# Nanobody edits against a ribonuclease P protein

A strand-borne phenylalanine stood out among the mostly loop residues of this site on the ribonuclease P protein component of Candidatus Atelocyanobacterium thalassa. Every verdict on binding came from a predicted interface score, and the structures too were computed, not measured.

Target sequence: MGLPKNNRLRHYKAFKSVYKRGECYQSSQFIMHSLFDTNKNHQILPTQFGISISQKVSKKAIVRNYLKRQVKSVIRTFLPKIVSGYQVVIVVKKQPQVCQYNIFLREIKELLINAKIVYGY

Starting nanobody (VHH): QVQLVESGGGLVQPGGSLRLSCAASGSSIFLYRMGWYRQAPGEQRESVASMYHNGVTEYADSVKGRFTISRDNAKNTVALQMNSLKPEDTAVYYCHALLALTYIRAEYWGQGTQVTVSS

Predicted complex (target, then binder):
């Protein structure tokens, strides 16, 4: 199950902008780049997420797609509490020996809290 | 369920200074965009200054360089320092709080405090 359309970071230029201008946060398995976009002045737009997984993590597309789906699933659990106005790219740093959803959930939650993107924690 | 109470308004001469304060209660303002709006008689309410939860500020062109918004999350307060005041700044000033989440937009207003700039 993918992210809602309004919460998808879709354009290559947007990914580049977040990498160039965003703040960087790290955990054991992820790098998160976040950019707060204030150039819309009177509108706070929905926060958009992009997920990046290089072939260095795994050459198998099946593995990369599985990891991407796991990260999207974690993001979906936090969506009701996500503060609007961000463009976020989450980079998977390595393939875990055992894919454990709870570890992804804990690490991504910590990243979102440290970046002040999630409410109620 | 956030309540906002402004203070610090009053009568001041042109060129003078005033400091407005907004005390918030009922919830922490930590992740809120806090702001000040003003409304003069016969005018629409306009944004004066705002500060996002992450410290980013925005100012109306008419007040840039003269007004400064600040917040104190520990005291749950927001302030507006107004320097070099002009008669055109005469208005009721309102504190504003906005929490914008994916599915929820919670918005709160204070009752307002009068600022009058007159000789």
């Amino acid at each position: 199950m993918g992210l809602p359309k309004n919460n998808r970071l879709r354009h290559y230029k947007a990914f580049k902008s977040v990498y160039k201008r965003g703040e960087c946060y790290q955990s054991s398995q992820f790098i998160m780049h976040s950019l707060f976009d204030t150039n819309k002045n009177h509108q706070i737009l929905p926060t958009q997420f992009g997920i990046s997984i290089s072939q260095k993590v795994s050459k198998k597309a099946i593995v990369r797609n599985y990891l991407k789906r796991q990260v999207k699933s974690v993001i979906r659990t936090f969506l009701p509490k996500i503060v609007s106005g961000y463009q976020v790219v989450i980079v998977v740093k390595k393939q875990p020996q055992v894919c454990q959803y709870n570890i992804f959930l804990r690490e991504i939650k910590e990243l979102l809290i440290n970046a002040k993107i999630v409410y109620g924690y | 369920q956030v309540q906002l109470v402004e203070s610090g308004g009053g009568l001041v001469q042109p060129g003078g200074s005033l400091r407005l304060s907004c005390a918030a209660s009922g919830s922490s303002i930590f992740l809120y965009r806090m702001g000040w709006y003003r409304q003069a008689p016969g005018e629409q309410r306009e944004s004066v200054a705002s500060m996002y939860h992450n410290g980013v500020t925005e100012y109306a062109d008419s007040v840039k360089g003269r007004f400064t918004i600040s917040r104190d999350n520990a005291k749950n307060t927001v302030a507006l320092q107004m320097n070099s005041l002009k008669p055109e700044d005469t208005a009721v000033y309102y504190c504003h709080a906005l929490l914008a989440l994916t599915y929820i937009r919670a918005e709160y207003w204070g009752q307002g405090t009068q600022v009058t700039v007159s000789s």

Numbering ran sequentially along each chain, not by an antibody scheme, and residues belong to the binder unless marked as the target's. Initially, CDR2 lay against that phenylalanine, target Phe36, while CDR1 met target Lys116 and Tyr119, and CDR3 followed the target segment from Leu79 to Ser84. Each candidate was made from the incumbent, the best design so far.

## Candidate 1

Phe30Tyr, Leu99Gly and Leu101Val together scored far below the starting design. Phe30 had touched target Lys116, both leucines had met target Tyr119, and Leu101 had also reached target Ile82 and Val83. Shrinking two leucines plausibly removed hydrophobic packing, but no reliable pose emerged to confirm it.

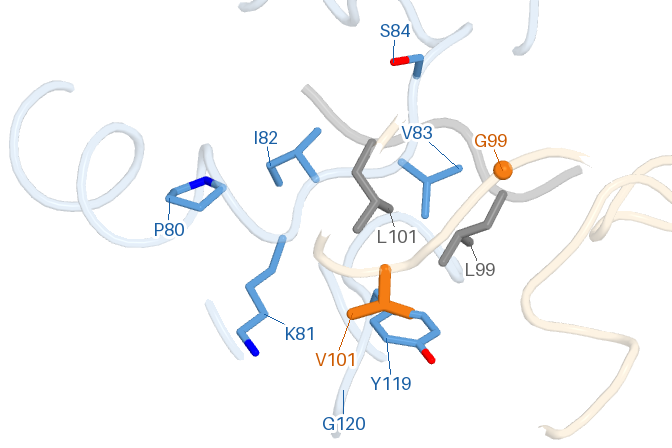
Leu101Val and Leu99Gly overlaid on the earlier pose near target Ile82, Val83 and Tyr119, with old side chains gray, new ones orange and target residues blue. Here and below, any dashes link polar atoms that lie close in one sampled model; the description keeps to bonds found in a majority of the models.

## Candidate 2

With Tyr32Asn and Thr102Ala, predicted affinity decreased sharply. Tyr32 had lacked a steady contact, whereas Thr102 had hydrogen-bonded to the target backbone at Leu79 and, through its own backbone, at Ile82. Alanine lacks the hydroxyl for the first bond, a possible cause, although the pose was uncertain and neither edit was isolated.

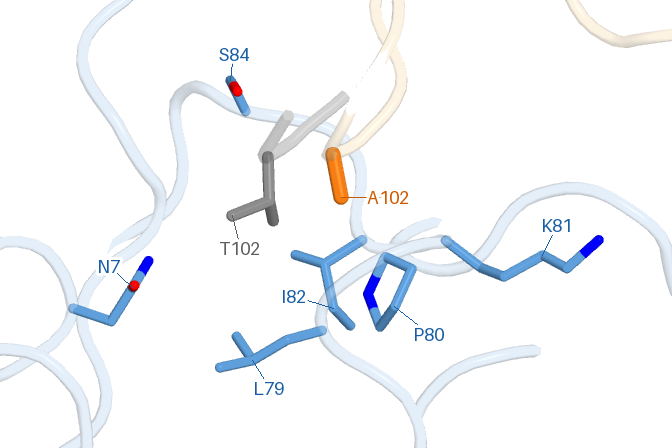
Thr102Ala overlaid on the earlier pose near target Leu79 and Ile82.

## Candidate 3

Tyr52Glu with Leu101Phe greatly underperformed in silico. Tyr52 in CDR2 had rested against target Phe36, Thr38 and Ile44. Glutamate offered a charge to this largely nonpolar patch, while phenylalanine added bulk where Leu101 had met target Val83. Either could have hurt, and the complex could not be modelled confidently.

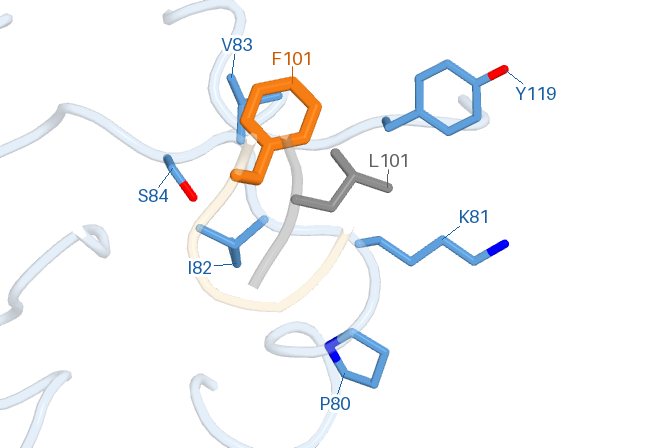
Leu101Phe overlaid on the earlier pose near target Ile82, Val83 and Tyr119.

## Candidate 4

The pairing of Tyr52Thr and Leu99Gly was far inferior by the score. It removed the ring that had covered target Phe36 and Ile44, along with the side chain that had touched target Tyr119. Lost nonpolar surface was a reasonable inference, though no dependable pose supported it.

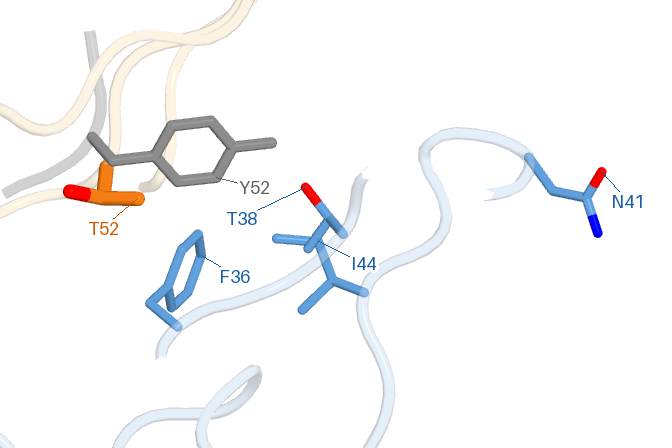
Tyr52Thr with target Phe36, Thr38 and Ile44.

## Candidate 5

Asn54Asp and Thr102Asp brought a large decrease in predicted affinity. Asn54 had lain against target Phe36, and Thr102 had bonded to the backbone of target Leu79. Charged aspartate is costly to bury and cannot donate a side-chain hydrogen bond, so it may have suited neither place. The new contacts remained unresolved.

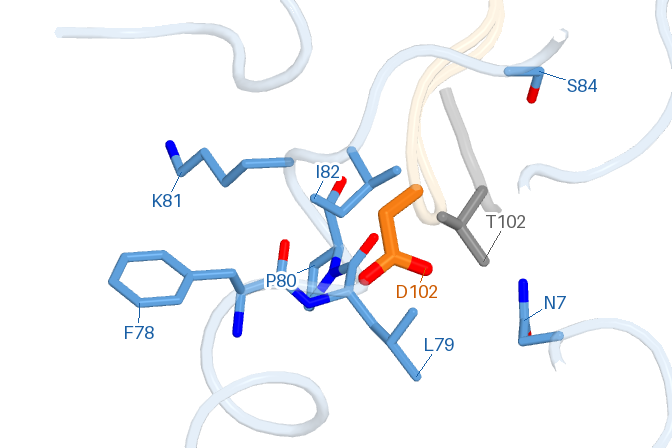
Thr102Asp overlaid on the earlier pose near target Leu79 and Ile82.

## Candidate 6

Ile29Val with Leu31Ile outperformed the start in silico, and both CDR1 edits were carried forward. Position 29 still had no steady contact. Ile31 kept target Tyr119, but positions 30 and 31 both lost target Lys116. Meanwhile Asn54 gained a hydrogen bond to target Tyr86, His53 reached target Val83, and Thr102 settled against target Leu79. The benefit may therefore have come indirectly, through better seating of the other loops.

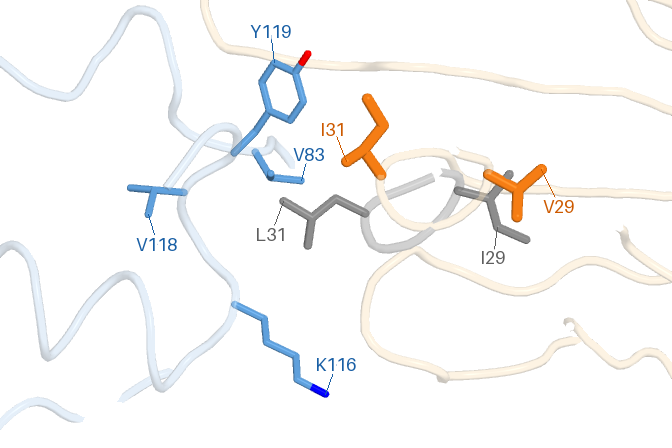
Leu31Ile and Ile29Val with target Val83, Lys116 and Tyr119.

## Candidate 7

Ile31Leu and Leu101Ile scored far below the new incumbent. Leu101 had fitted against target Lys81, Ile82, Val83 and Tyr119, and the candidate had no trustworthy pose. Since Leu31 merely restored a starting residue, suspicion fell more on Ile101, whose branch beside the backbone might have disturbed that fit.

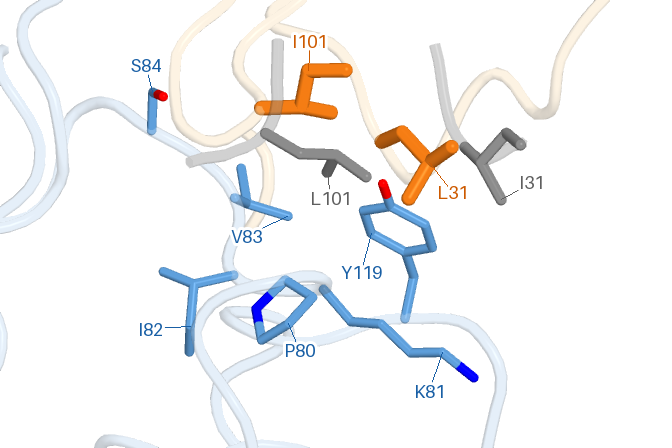
Leu101Ile and Ile31Leu with target Ile82, Val83 and Tyr119.

## Candidate 8

Tyr103Val alone decreased predicted affinity steeply. The CDR3 tyrosine had lain against target Leu79 and Pro80, and without it the binder could not be placed reliably. Aromatic rings pack well against proline, and valine was probably too short to cover the same surface.

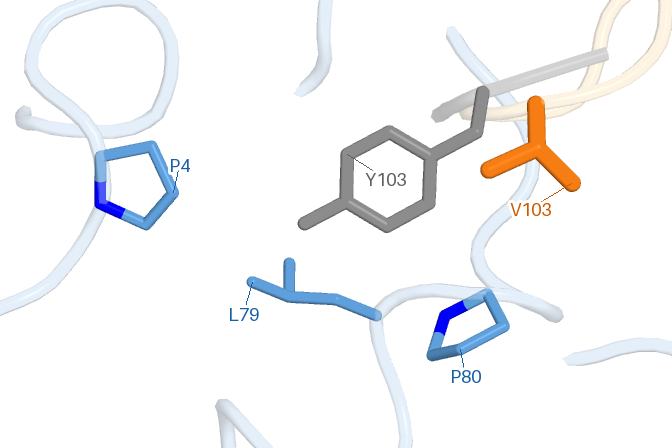
Tyr103Val with target Pro4, Leu79 and Pro80.

## Candidate 9

Arg33Pro plus Asn54Leu underperformed by a wide margin in silico. Pro33 kept target Ile44 but lost target His42. Leu54 only grazed target Phe36, giving up target Lys116 and the hydrogen bond to target Tyr86. The pose shifted, and His53 lost its bond to the backbone of target Lys116. Either the missing amide or proline's backbone constraint could have been responsible.

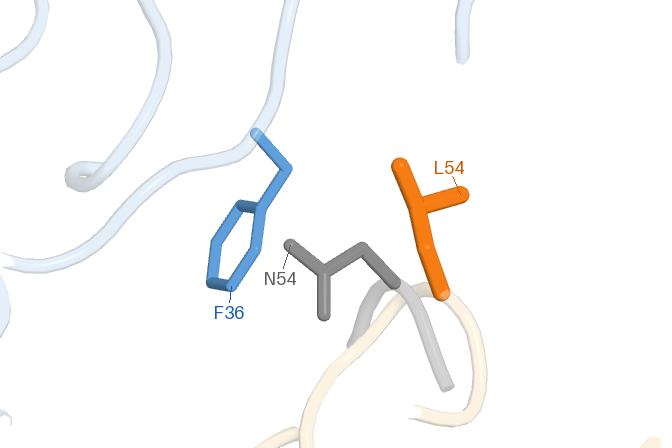
Asn54Leu near target Phe36, with the old binder overlaid on the new pose.

## Candidate 10

Ile31Tyr, Arg33Lys and Leu101Tyr proved far inferior by the score. Two aliphatic residues that had touched target Tyr119 became bulky rings, and lysine replaced the arginine beside target His42 and Ile44. Crowding was possible, but without a credible pose the cause stayed open.

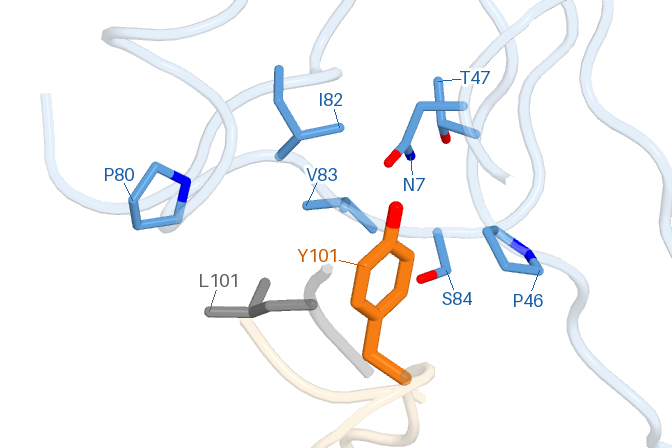
Leu101Tyr overlaid on the earlier pose near target Ile82, Val83 and Ser84.

## Candidate 11

On its own, Tyr52Asp scored far below the incumbent. The ring had covered target Phe36, Thr38 and Ile44, and its replacement left the binding mode undefined. This single edit suggested that the patch favored a broad, uncharged side chain, consistent with the earlier glutamate and threonine candidates.

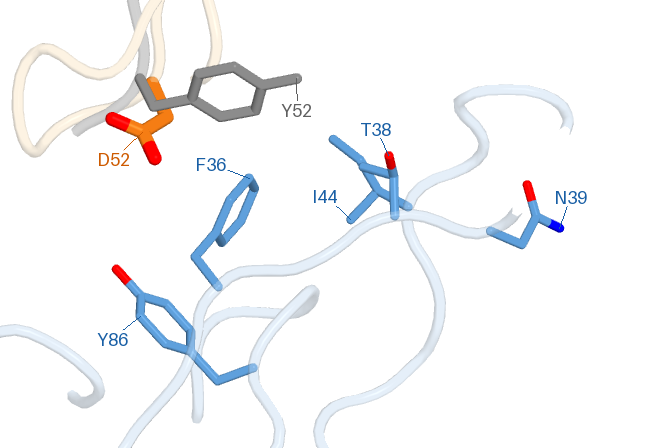
Tyr52Asp with target Phe36, Thr38 and Ile44.

## Candidate 12

Ile31Val with Arg33Thr scored about level with the incumbent and was not kept. Valine preserved the contact with target Tyr119, while Thr33 lost target His42 and only brushed target Ile44. His53 also stopped packing against target Lys116. The lost contacts thus seemed dispensable, unless the edits offset each other.

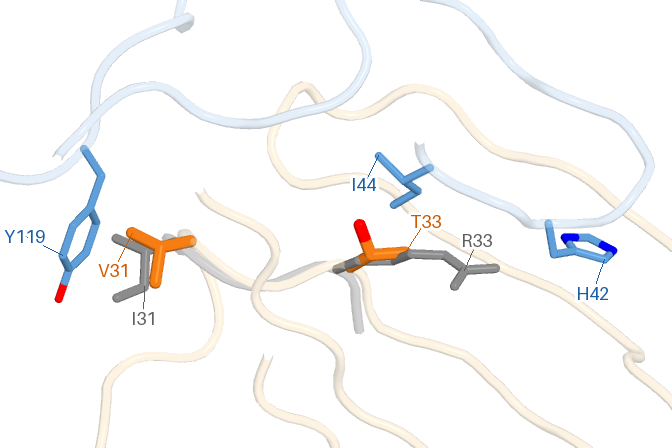
Arg33Thr and Ile31Val with target His42, Ile44 and Tyr119.

## Candidate 13

Tyr32Leu increased predicted affinity and joined the incumbent. Where tyrosine had found no steady partner, leucine nestled against target Phe36 and Ile44, apparently fitting that hydrophobic patch better than the larger, rigid ring. Phe30 gained target Val83 and Tyr119, and the Leu101 backbone bonded to target Ser84. In exchange, Ile31 and Leu101 left target Tyr119, and Glu58 lost a hydrogen bond to target Thr38.

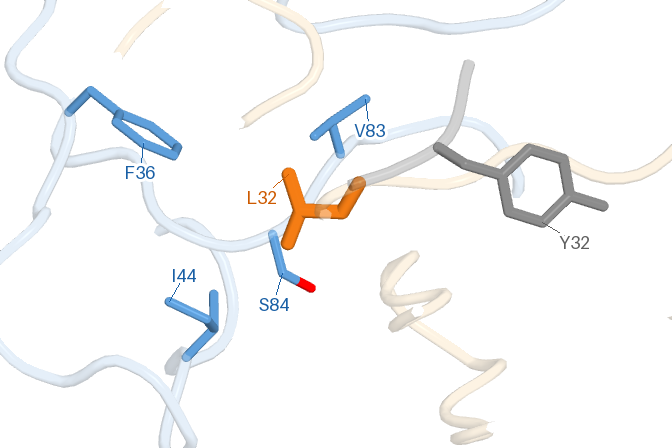
Tyr32Leu with target Phe36, Ile44, Val83 and Ser84.

## Candidate 14

Arg33Tyr, Asn54Tyr and Thr102Leu heavily underperformed in silico. Arg33 had scarcely met the target, but the side chains of Asn54 and Thr102 had hydrogen-bonded to target Tyr86 and Leu79, respectively. Larger replacements may have disrupted those compact polar contacts, though no convincing pose was obtained.

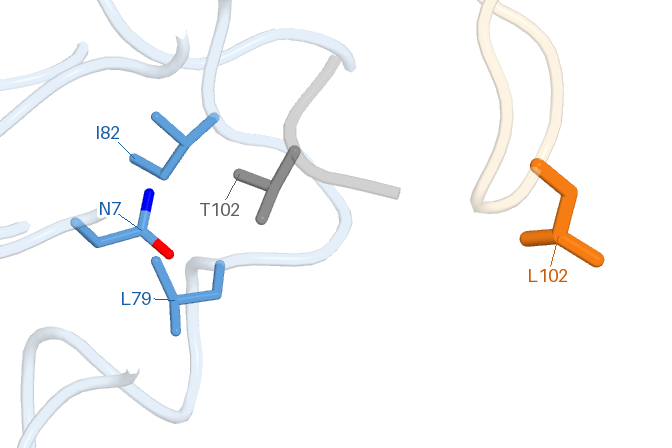
Thr102Leu overlaid on the earlier pose near target Asn7, Leu79 and Ile82.

## Candidate 15

Leu32Val, Glu58Arg and Leu101Gly scored below the incumbent. The shorter Val32 kept target Ile44 but lost target Phe36. Gly101 retained its backbone bond to target Ser84 but no longer covered target Ile82 and Val83, and Asn54 lost its bond to target Tyr86. A new bond from Arg58 to the backbone of target Thr38 apparently did not compensate.

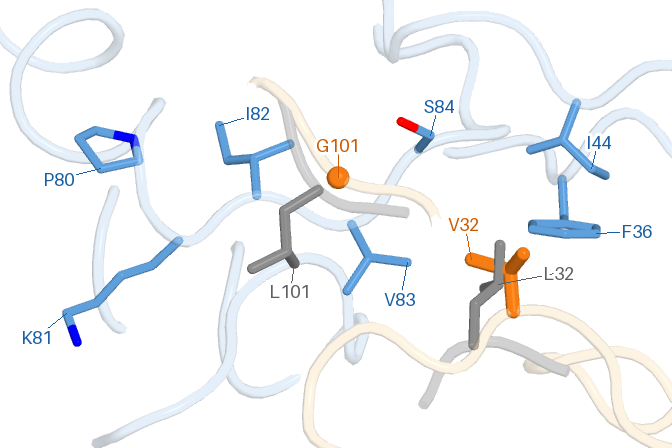
Leu101Gly and Leu32Val with target Phe36, Ile44, Val83 and Ser84.

## Candidate 16

Predicted affinity decreased greatly with Arg33Leu and Thr102Ala. Ala102 kept the backbone pairing with target Ile82 but lost both the hydrogen bond and the packing at target Leu79. Leu33, Tyr37 and Ser50 gained contacts with target His42 without rescuing the design. This again implicated the threonine side chain, though it was not isolated.

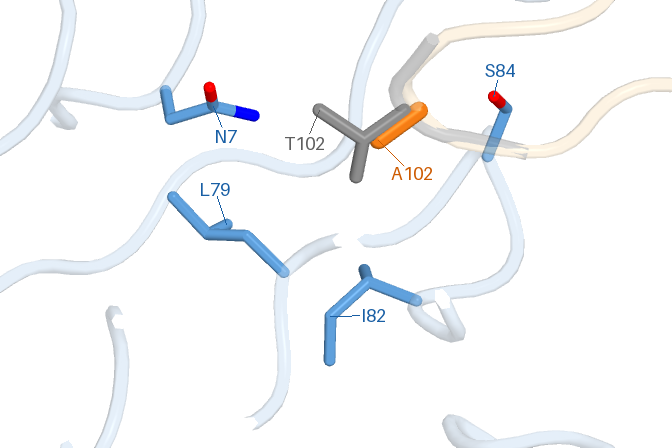
Thr102Ala with target Asn7, Leu79, Ile82 and Ser84.

## Candidate 17

Glu58Asn, Leu99Gln and Ala106Arg were together superior by the score, and all were carried forward. Glu58 had only skimmed target Thr38, whereas Asn58 rested against target Lys40. Leu101 regained target Tyr119. Positions 99 and 106 had no steady target contact before or after, so the contacts explained the gain only partly and singled out no edit.

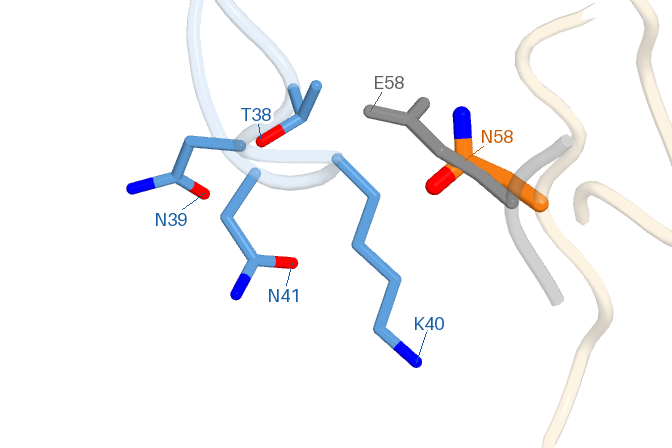
Glu58Asn with target Thr38, Asn39, Lys40 and Asn41.

## Candidate 18

Arg33Tyr, Asn54Val and Leu101Phe underperformed the incumbent in silico. Tyr33 found no steady partner, and Val54 stayed against target Phe36 but could not hydrogen-bond to target Tyr86. Phe101 was accommodated, trading target Tyr119 for target Lys81 and Ile82, while Ala100 lost a bond to target Ser84. The missing hydrogen bonds may have outweighed the added packing.

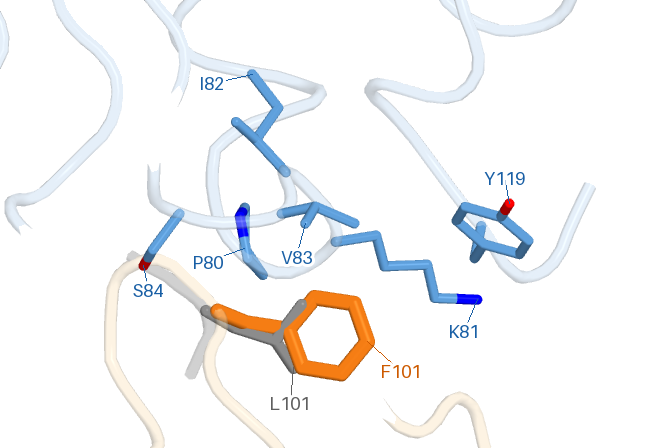
Leu101Phe with target Lys81, Ile82, Val83 and Tyr119.

## Candidate 19

Leu32Asp, Tyr52Glu and Tyr59Val scored far below the incumbent. Asp32 lost target Phe36, Glu52 lost target Ile44, and His53 parted from target Phe36 and Tyr86. Val59 gave up only a marginal contact with target Lys40, so two carboxylates at the hydrophobic patch seemed the likelier cause.

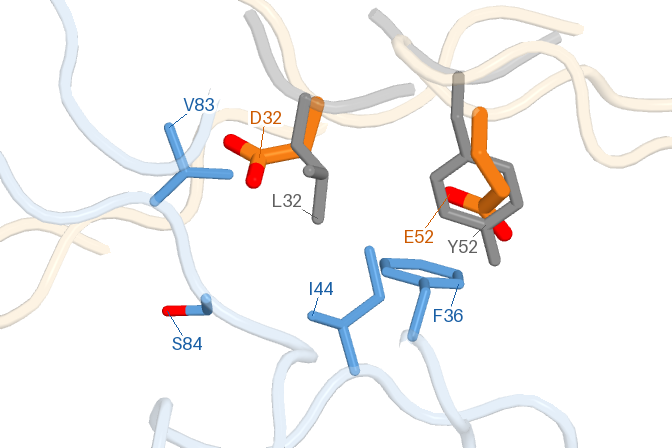
Leu32Asp and Tyr52Glu with target Phe36, Ile44, Val83 and Ser84.

## The final design and what the predictions favored

Candidate 17 was the best overall and scored far above the start, carrying Ile29Val, Leu31Ile, Tyr32Leu, Glu58Asn, Leu99Gln and Ala106Arg.

Final sequence: QVQLVESGGGLVQPGGSLRLSCAASGSSVFILRMGWYRQAPGEQRESVASMYHNGVTNYADSVKGRFTISRDNAKNTVALQMNSLKPEDTAVYYCHALQALTYIRREYWGQGTQVTVSS

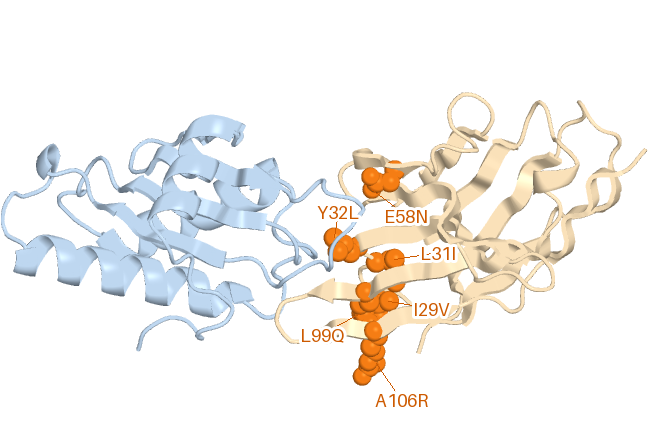
The final complex, with the target pale blue, the binder pale orange and side chains that differ from the start as orange spheres.

The predictions favored hydrophobic cover for target Phe36 and Ile44, supplied by leucine at binder position 32 and an aromatic ring at 52. Beside them, they favored compact hydrogen-bonding side chains: His53 and Asn54 both engaged target Tyr86, and His53 also bonded to the backbone of target Lys116.

In CDR3, the favored arrangement had the backbone of positions 100 to 102 bonded to target Ile82 and Ser84. Thr102 offered a small hydroxyl-bearing side chain to target Leu79, Tyr103 laid a ring across target Leu79 and Pro80, and Leu101 joined Phe30 of CDR1 over target Val83 and Tyr119.

The clearest things to avoid, by these predictions, were aspartate at 52 and valine at 103, each tested alone. Combined edits argued less directly against other acidic residues near target Phe36, and against replacing Asn54, Leu101 or Thr102.